Mutating a minibinder against bacterial holo-[acyl-carrier-protein] synthase

The target was bacterial holo-[acyl-carrier-protein] synthase: MIIGIGVDVCDISRWEAAVQRHPGMVRKMLTHTEAVMPARSQAARFAAKEALYKALGGGEGLSWQDCEVVTDGEAVRFELRGSLARRAEELGVRRVHLSLTHDAGVAVAMVVCEG

The starting minibinder was: HDEEEDEEEEEEEEEEDEPEIIIEKIIKAVNKILAHISEEDKEEALALFIKELMKRLKKSQEEFLIKLFYENFDEEEAEHLIRILERISQ

Predicted structure:
Amino acid sequence: MIIGIGVDVCDISRWEAAVQRHPGMVRKMLTHTEAVMPARSQAARFAAKEALYKALGGGEGLSWQDCEVVTDGEAVRFELRGSLARRAEELGVRRVHLSLTHDAGVAVAMVVCEG
Amino acid sequence: HDEEEDEEEEEEEEEEDEPEIIIEKIIKAVNKILAHISEEDKEEALALFIKELMKRLKKSQEEFLIKLFYENFDEEEAEHLIRILERISQ
């Protein structure tokens, strides 16, 4: 059963400009591990979190720090905790699928939540 | 051919005329994720993805989407996706 899906696209140059205008944004939206990555990887993580929130029906009241995109060998996946993990459980989510790419100046994220 | 300008101007999420390169990358992301979705859920997932793509497209871009289906999927799968697209477009 599909609980929800989300797609997000983040322009890497625009991500960089936004971080410069709002220096605290990286600390708010990305975990420490994510924040030390190159801009294209940061943009991909931002897009991934946006896509996840769309797949869960919206992200109001949820902390950006409750979600981390982790590398497991050659694959990427979410680690969810706190209120975000609780929201996913309440919706009946059993599996979260993530696909990330960054190419040609954009980062694209696709998320599927299966029950 | 100046593609950098198009990339910079296509950051608005509400814009319906996404650059064709972004649509291509969304299709490739769908293809990657589809291999991991439960077989019984694949049809519903594809229908939801096509609905999302259509929110981002002008009518004139549907032919481009169809070409990308044939480029990224085998003929049987591409024709299946086209049938879903036609159903949703009605």

All structures and outcomes here were computed rather than measured, with each effect judged by comparing the scores of predicted interfaces.

The first variant combined the mutations E8R, E11D and L48I. The binder's E8 and E11, in helix 1, had no lasting contact with the target, while L48, in helix 3, lay against target I2 and I5. Predicted binding was far weaker, and the model could not place the binder reliably. Isoleucine branches closer to the backbone than leucine and may have fitted that patch poorly, though the other mutations could have contributed.

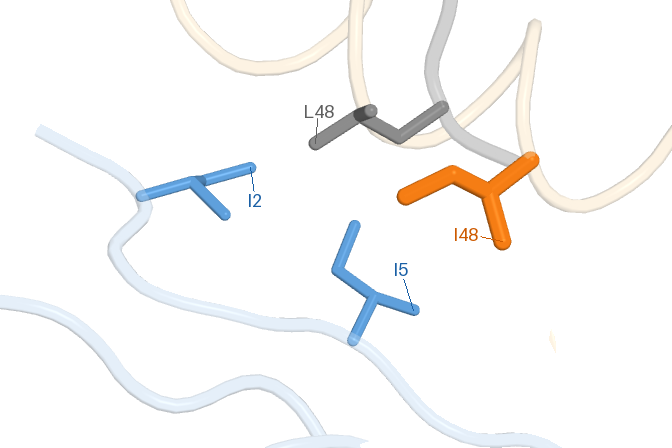
L48I beside target I2 and I5, with the old side chain gray, the new one orange and target residues blue. Throughout, dashed lines are the polar contacts of just the one model drawn; the text follows the consensus of the predictions, so the two can differ.

I26L, D41P and E44F came next. I26, in helix 2, rested on target V7. In helix 3, D41 hydrogen-bonded to the backbone of target M1 and touched I2 and E114, while E44 also touched I2. The variant was far inferior by the score, with no dependable binding position. Proline restricts the backbone and cannot reproduce aspartate's side-chain hydrogen bonding, making D41P one plausible cause.

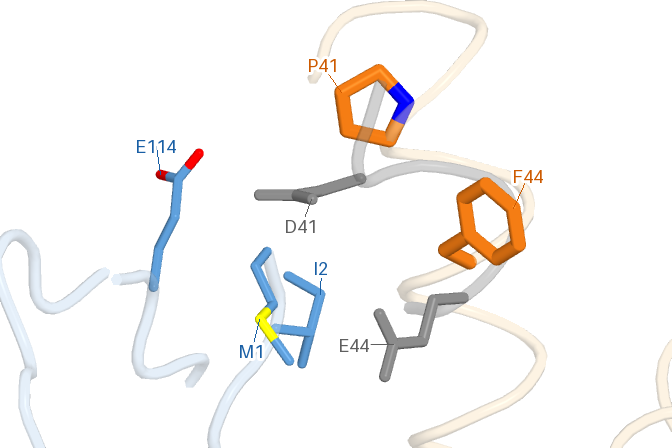
D41P and E44F near target M1, I2 and E114.

I37V and A45L altered a loop residue that touched target V112 and a helix 3 residue that touched target I2. This variant was predicted to bind better and became the incumbent. V37 now met target H97, while L45 reached both I2 and V112. Elsewhere, binder R56 gained contact with V7, I33 lost V111, and F49 lost I5 and V112. Leucine probably filled hydrophobic space that alanine had left open, but neither mutation was tested alone.

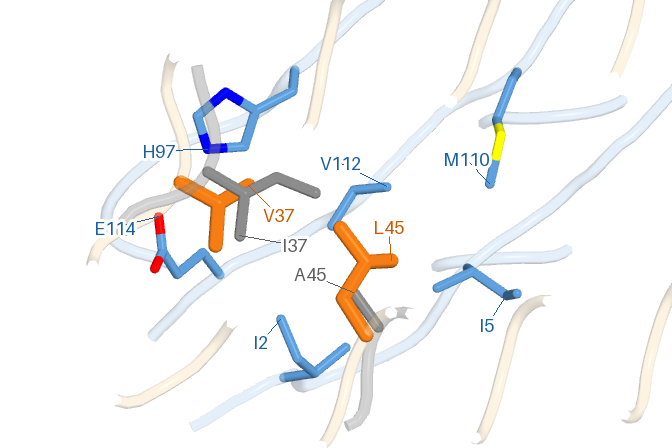
I37V and A45L among target residues including I2, H97 and V112.

On this new background, I26K and K32R changed two helix 2 residues. I26 sat on target V7, and K32 only grazed target S99 and T101. The variant was much less likely to bind, by the model, and its placement was uncertain. K32R preserved a charge, whereas I26K introduced one against a nonpolar valine, so the latter was the likelier problem.

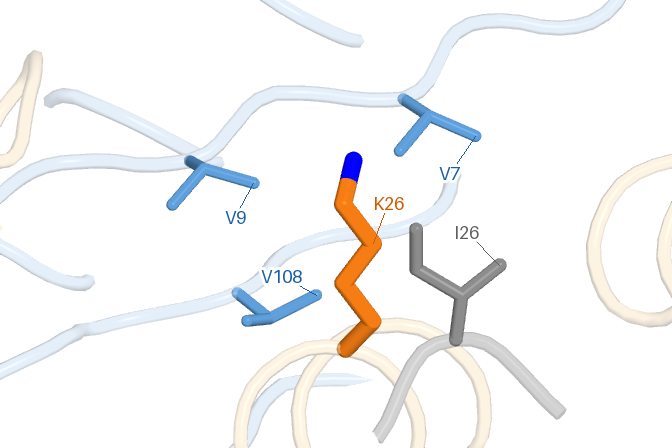
I26K near target V7, V9 and V108, with the variant overlaid on the earlier design's pose.

I33S was paired with E44W. From helix 2, I33 covered target H97, L98, S99, M110 and V112. In the incumbent, E44 touched target I2 and hydrogen-bonded to its backbone. Predicted binding was much weaker, and no convincing complex emerged. Serine would leave much of that broad strand surface uncovered, and tryptophan might also have disrupted the bond to I2.

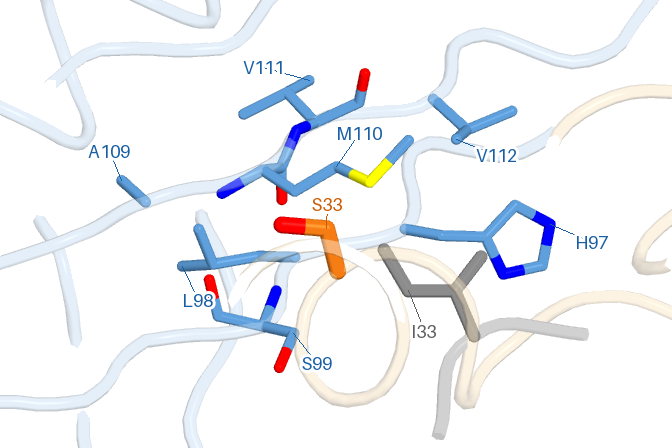
I33S facing target H97, S99, M110 and V112, overlaid on the earlier pose.

I33F enlarged the same central residue, alongside R56A. R56, in helix 3, leaned on target V7 and hydrogen-bonded to its backbone, despite the like charge of target K54 nearby. The pair was far inferior by the score and could not be positioned with confidence. A rigid ring may have crowded the strands, and alanine could not supply arginine's hydrogen bond.

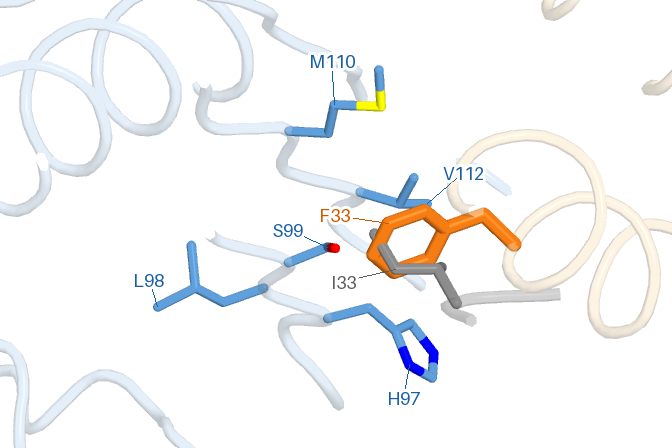
I33F against target H97, L98, S99, M110 and V112.

The next variant carried K25M, E44Q and E77H. K25, in helix 2, formed a salt bridge with target D103 and touched V108. E44 held the backbone of target I2, and E77, in helix 5, had no consistent target contact. Predicted binding was about the same, so the incumbent stayed. M25 gave up the salt bridge but spread across target T101, H102, D103, V106 and V108, perhaps an even trade. Q44 kept the bond to I2, and H77 found no steady partner.

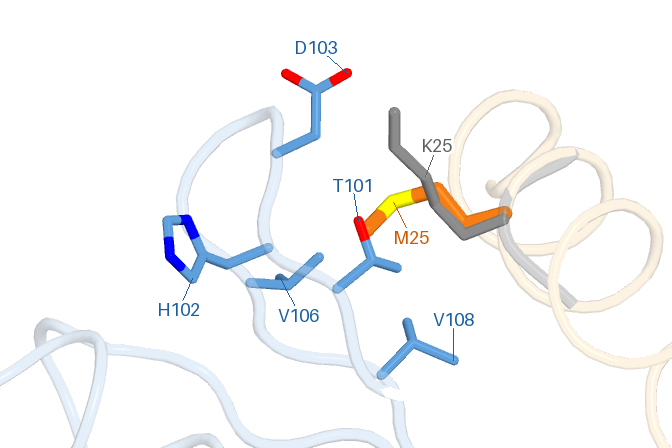
K25M with target T101, H102, D103, V106 and V108.

I21W, K25R and I33L all fell in helix 2. I21 brushed target A104, K25 paired with target D103, and I33 covered the strands around target M110. The variant was predicted to bind worse. W21 reached A104 and V106, and R25 kept the salt bridge, but R25 lost V108 and L33 lost V112. Those losses may have outweighed the tryptophan's added contact, suggesting that shape mattered as well as hydrophobicity.

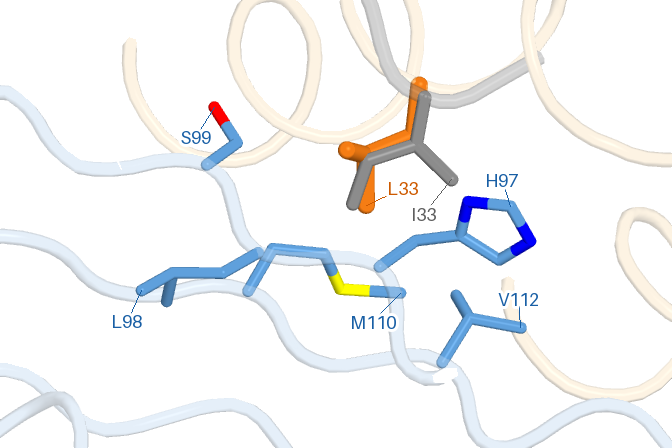
I33L beside target H97, L98, S99, M110 and V112.

S38H was combined with L48I. The loop residue S38 made hydrogen bonds with target E114, one involving backbone, and L48 rested on target I2 and I5. The variant was far less likely to bind, by the model, which found no reliable arrangement. Histidine may have been too bulky for serine's close bonding geometry. L48I had now appeared in two poor variants, though never alone.

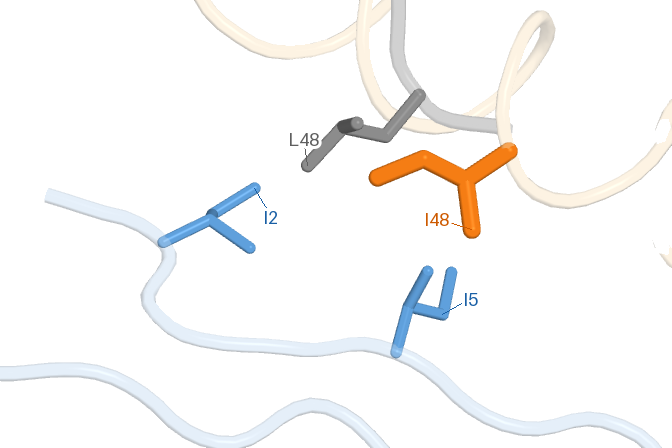
L48I next to target I2 and I5.

K25Q, I33E and V37M replaced the lysine paired with target D103, the isoleucine over M110 and V112, and the valine touching H97. Predicted binding was far weaker, with the binder's position unresolved. Glutamate at 33 would press a charge onto a partly nonpolar surface, a likely penalty on top of losing the salt bridge at 25.

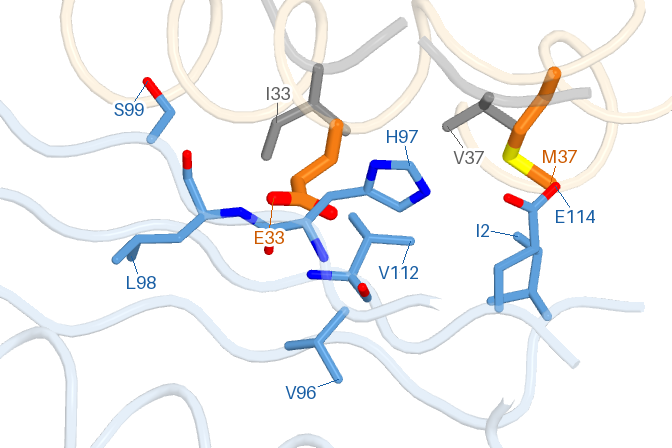
I33E and V37M near target H97, S99 and V112, overlaid on the earlier pose.

I33S returned with E44Y, again changing the residue over the target's strands and the one bonded to target I2. This too was far inferior by the score and gave no trustworthy complex. The shared serine was the simplest explanation, although both of its variants also put an aromatic ring at 44.

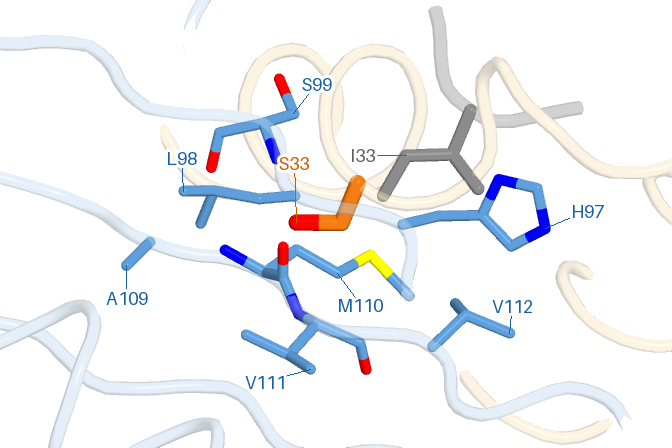
I33S over target H97, S99, M110 and V112, superimposed on the earlier pose.

I33Y and R56H put rings in place of the isoleucine covering target M110 and V112 and the arginine bonded to target V7. The variant was predicted to bind much worse, without a settled position. Tyrosine may have been too large, and histidine too short to reach the V7 backbone.

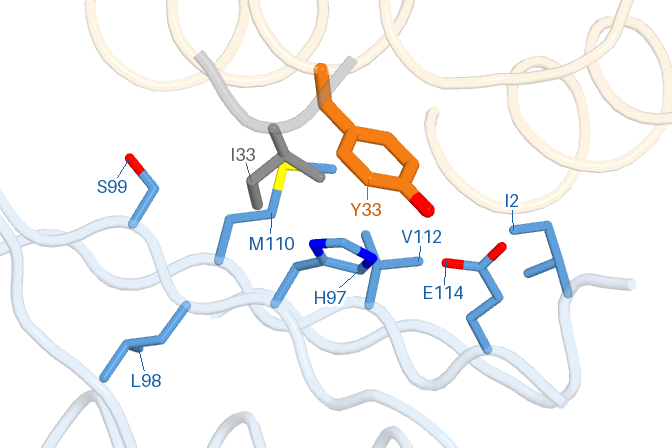
I33Y among target residues including H97, S99, M110 and V112.

K32N and I33G changed neighbors, one skimming target S99 and T101, the other lying across the strands. Predicted binding was much weaker, and the model could not dock the binder confidently. Glycine removes the side chain entirely and tends to loosen helices, so I33G was the stronger suspect.

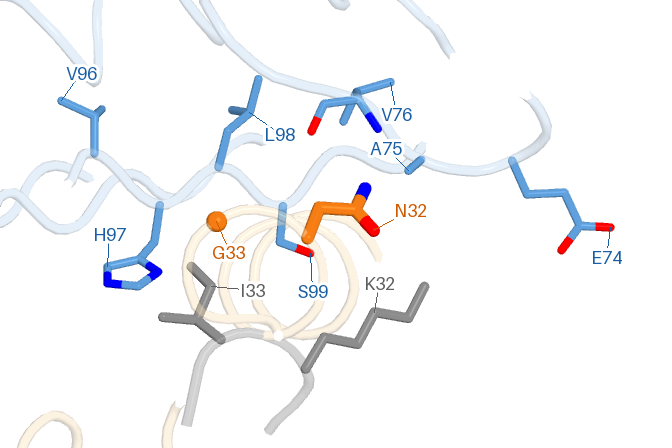
I33G and K32N near target H97, L98 and S99, overlaid on the earlier pose.

K25L, I26P and E44L replaced the binder residues that contacted target D103, V7 and I2, respectively. The variant was far less likely to bind, by the model, and its orientation was uncertain. A proline within helix 2 probably distorted it, while the leucines could form neither the salt bridge nor a side-chain hydrogen bond.

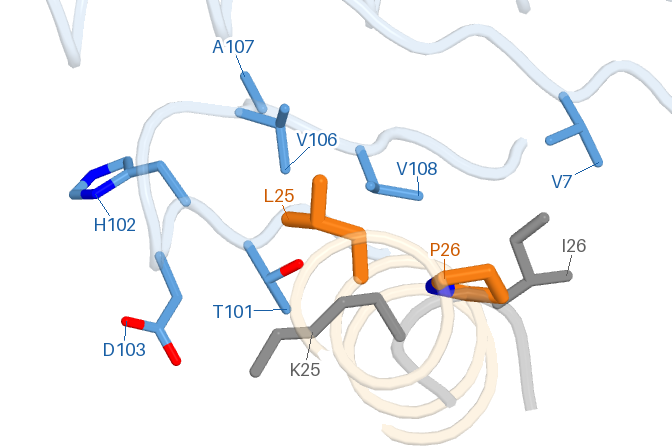
K25L and I26P near target V7, D103 and V108, superimposed on the earlier pose.

K25M and E44Q were tried again, now with A29N. K25 had paired with target D103 and E44 had bonded to target I2, while A29, in helix 2, only grazed target S99 and M110. The variant was superior by the score and became the incumbent, carrying all three mutations forward. M25 and Q44 repeated their earlier contacts, and N29 hydrogen-bonded to target S99 and T101. Since K25M and E44Q had been neutral alongside E77H, asparagine probably supplied the gain, its amide suiting the target's two hydroxyl-bearing residues.

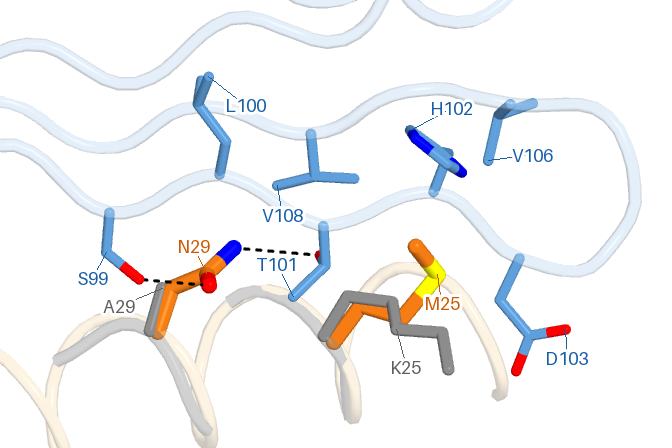
K25M and A29N beside target residues including S99, T101, D103 and V108.

E8P and K32R followed. E8 had no stable target contact, and K32 lightly touched target S99 and T101. Predicted binding was essentially unchanged, and neither mutation was kept. P8 made no lasting contact, and R32 hydrogen-bonded to the backbone of target L100, a gain that the outcome did not reflect. Tolerance of arginine here added to the suspicion that I26K had caused the earlier drop.

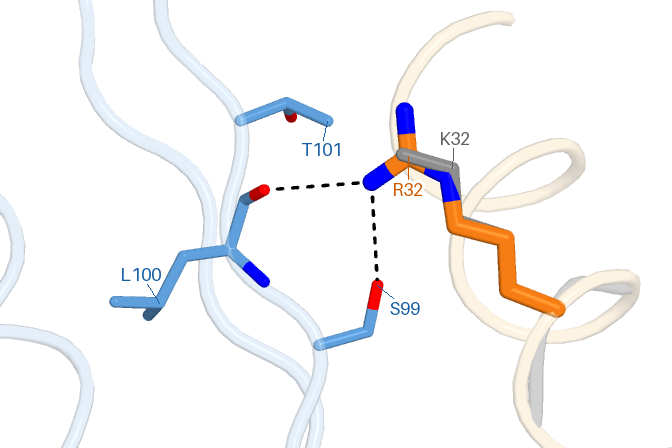
K32R near target S99, L100 and T101.

K32R was then paired with H36N. Both old residues made only glancing contacts, K32 with target S99 and T101, and H36, also in helix 2, with target R95, H97 and E114. The variant was level with the incumbent by the score and was not kept. R32 bonded to S99 and the L100 backbone, while N36 just brushed R95 and H97. Water may have competed for the new bonds, limiting their value.

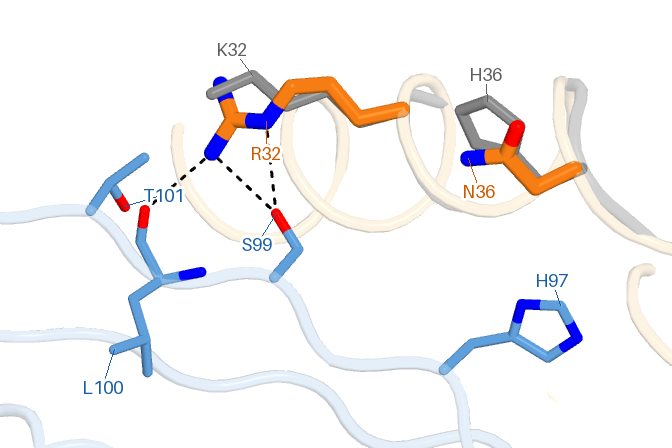
K32R and H36N with target H97, S99, L100 and T101.

I21V and R56A shortened the residue touching target A104 and the one bonded to the backbone of target V7. The variant was predicted to bind far worse. V21 scarcely reached A104, and A56 had no steady contact. Binder I22 also lost target V106, and binder E52 lost V7. Both helices seemed to loosen at this end of the interface. R56 was the likelier key, since every variant replacing it fared badly, though none isolated it.

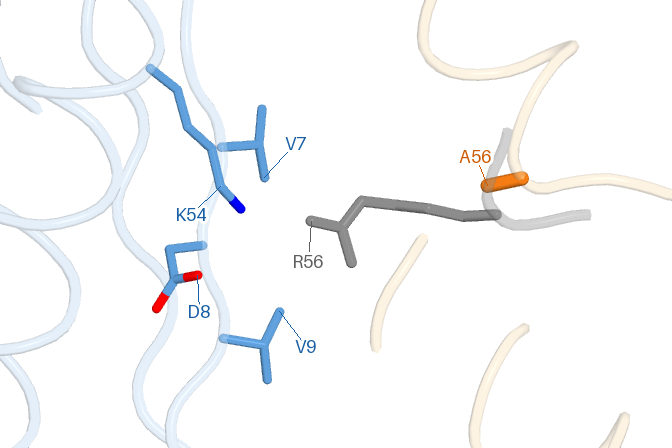
R56A near target V7, D8, V9 and K54.

The best design overall carried K25M, A29N, I37V, E44Q and A45L. It was far superior to the start by the score, with a confidently predicted interface.

Its sequence was: HDEEEDEEEEEEEEEEDEPEIIIEMIIKNVNKILAHVSEEDKEQLLALFIKELMKRLKKSQEEFLIKLFYENFDEEEAEHLIRILERISQ

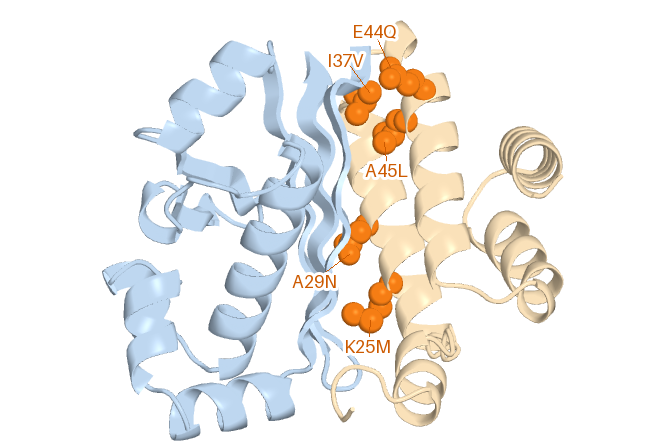
The final complex, with the target pale blue, the binder pale orange and side chains that differ from the start as orange spheres.

The predictions favored a binder that covered the target's strands with well-fitted aliphatic side chains. Binder I33 lay over target H97, M110 and V112, and every variant replacing it did worse, always with other mutations present. I26 sat on target V7, L45 on I2 and V112, and L48 on I2 and I5. Position 25 accepted either a lysine paired with target D103 or a methionine with broader contact.

Polar side chains were favored where the target offered hydrogen-bond partners: binder N29 for target S99 and T101, S38 for E114, D41 for the M1 backbone, glutamine or glutamate at 44 for the I2 backbone, and R56 for the V7 backbone. Extra bonds from position 32 brought no clear benefit. With the caution that mutations came in groups, the predictions argued against charge at 26 or 33, tiny or aromatic residues at 33, proline in the contacting helices, and shortening R56.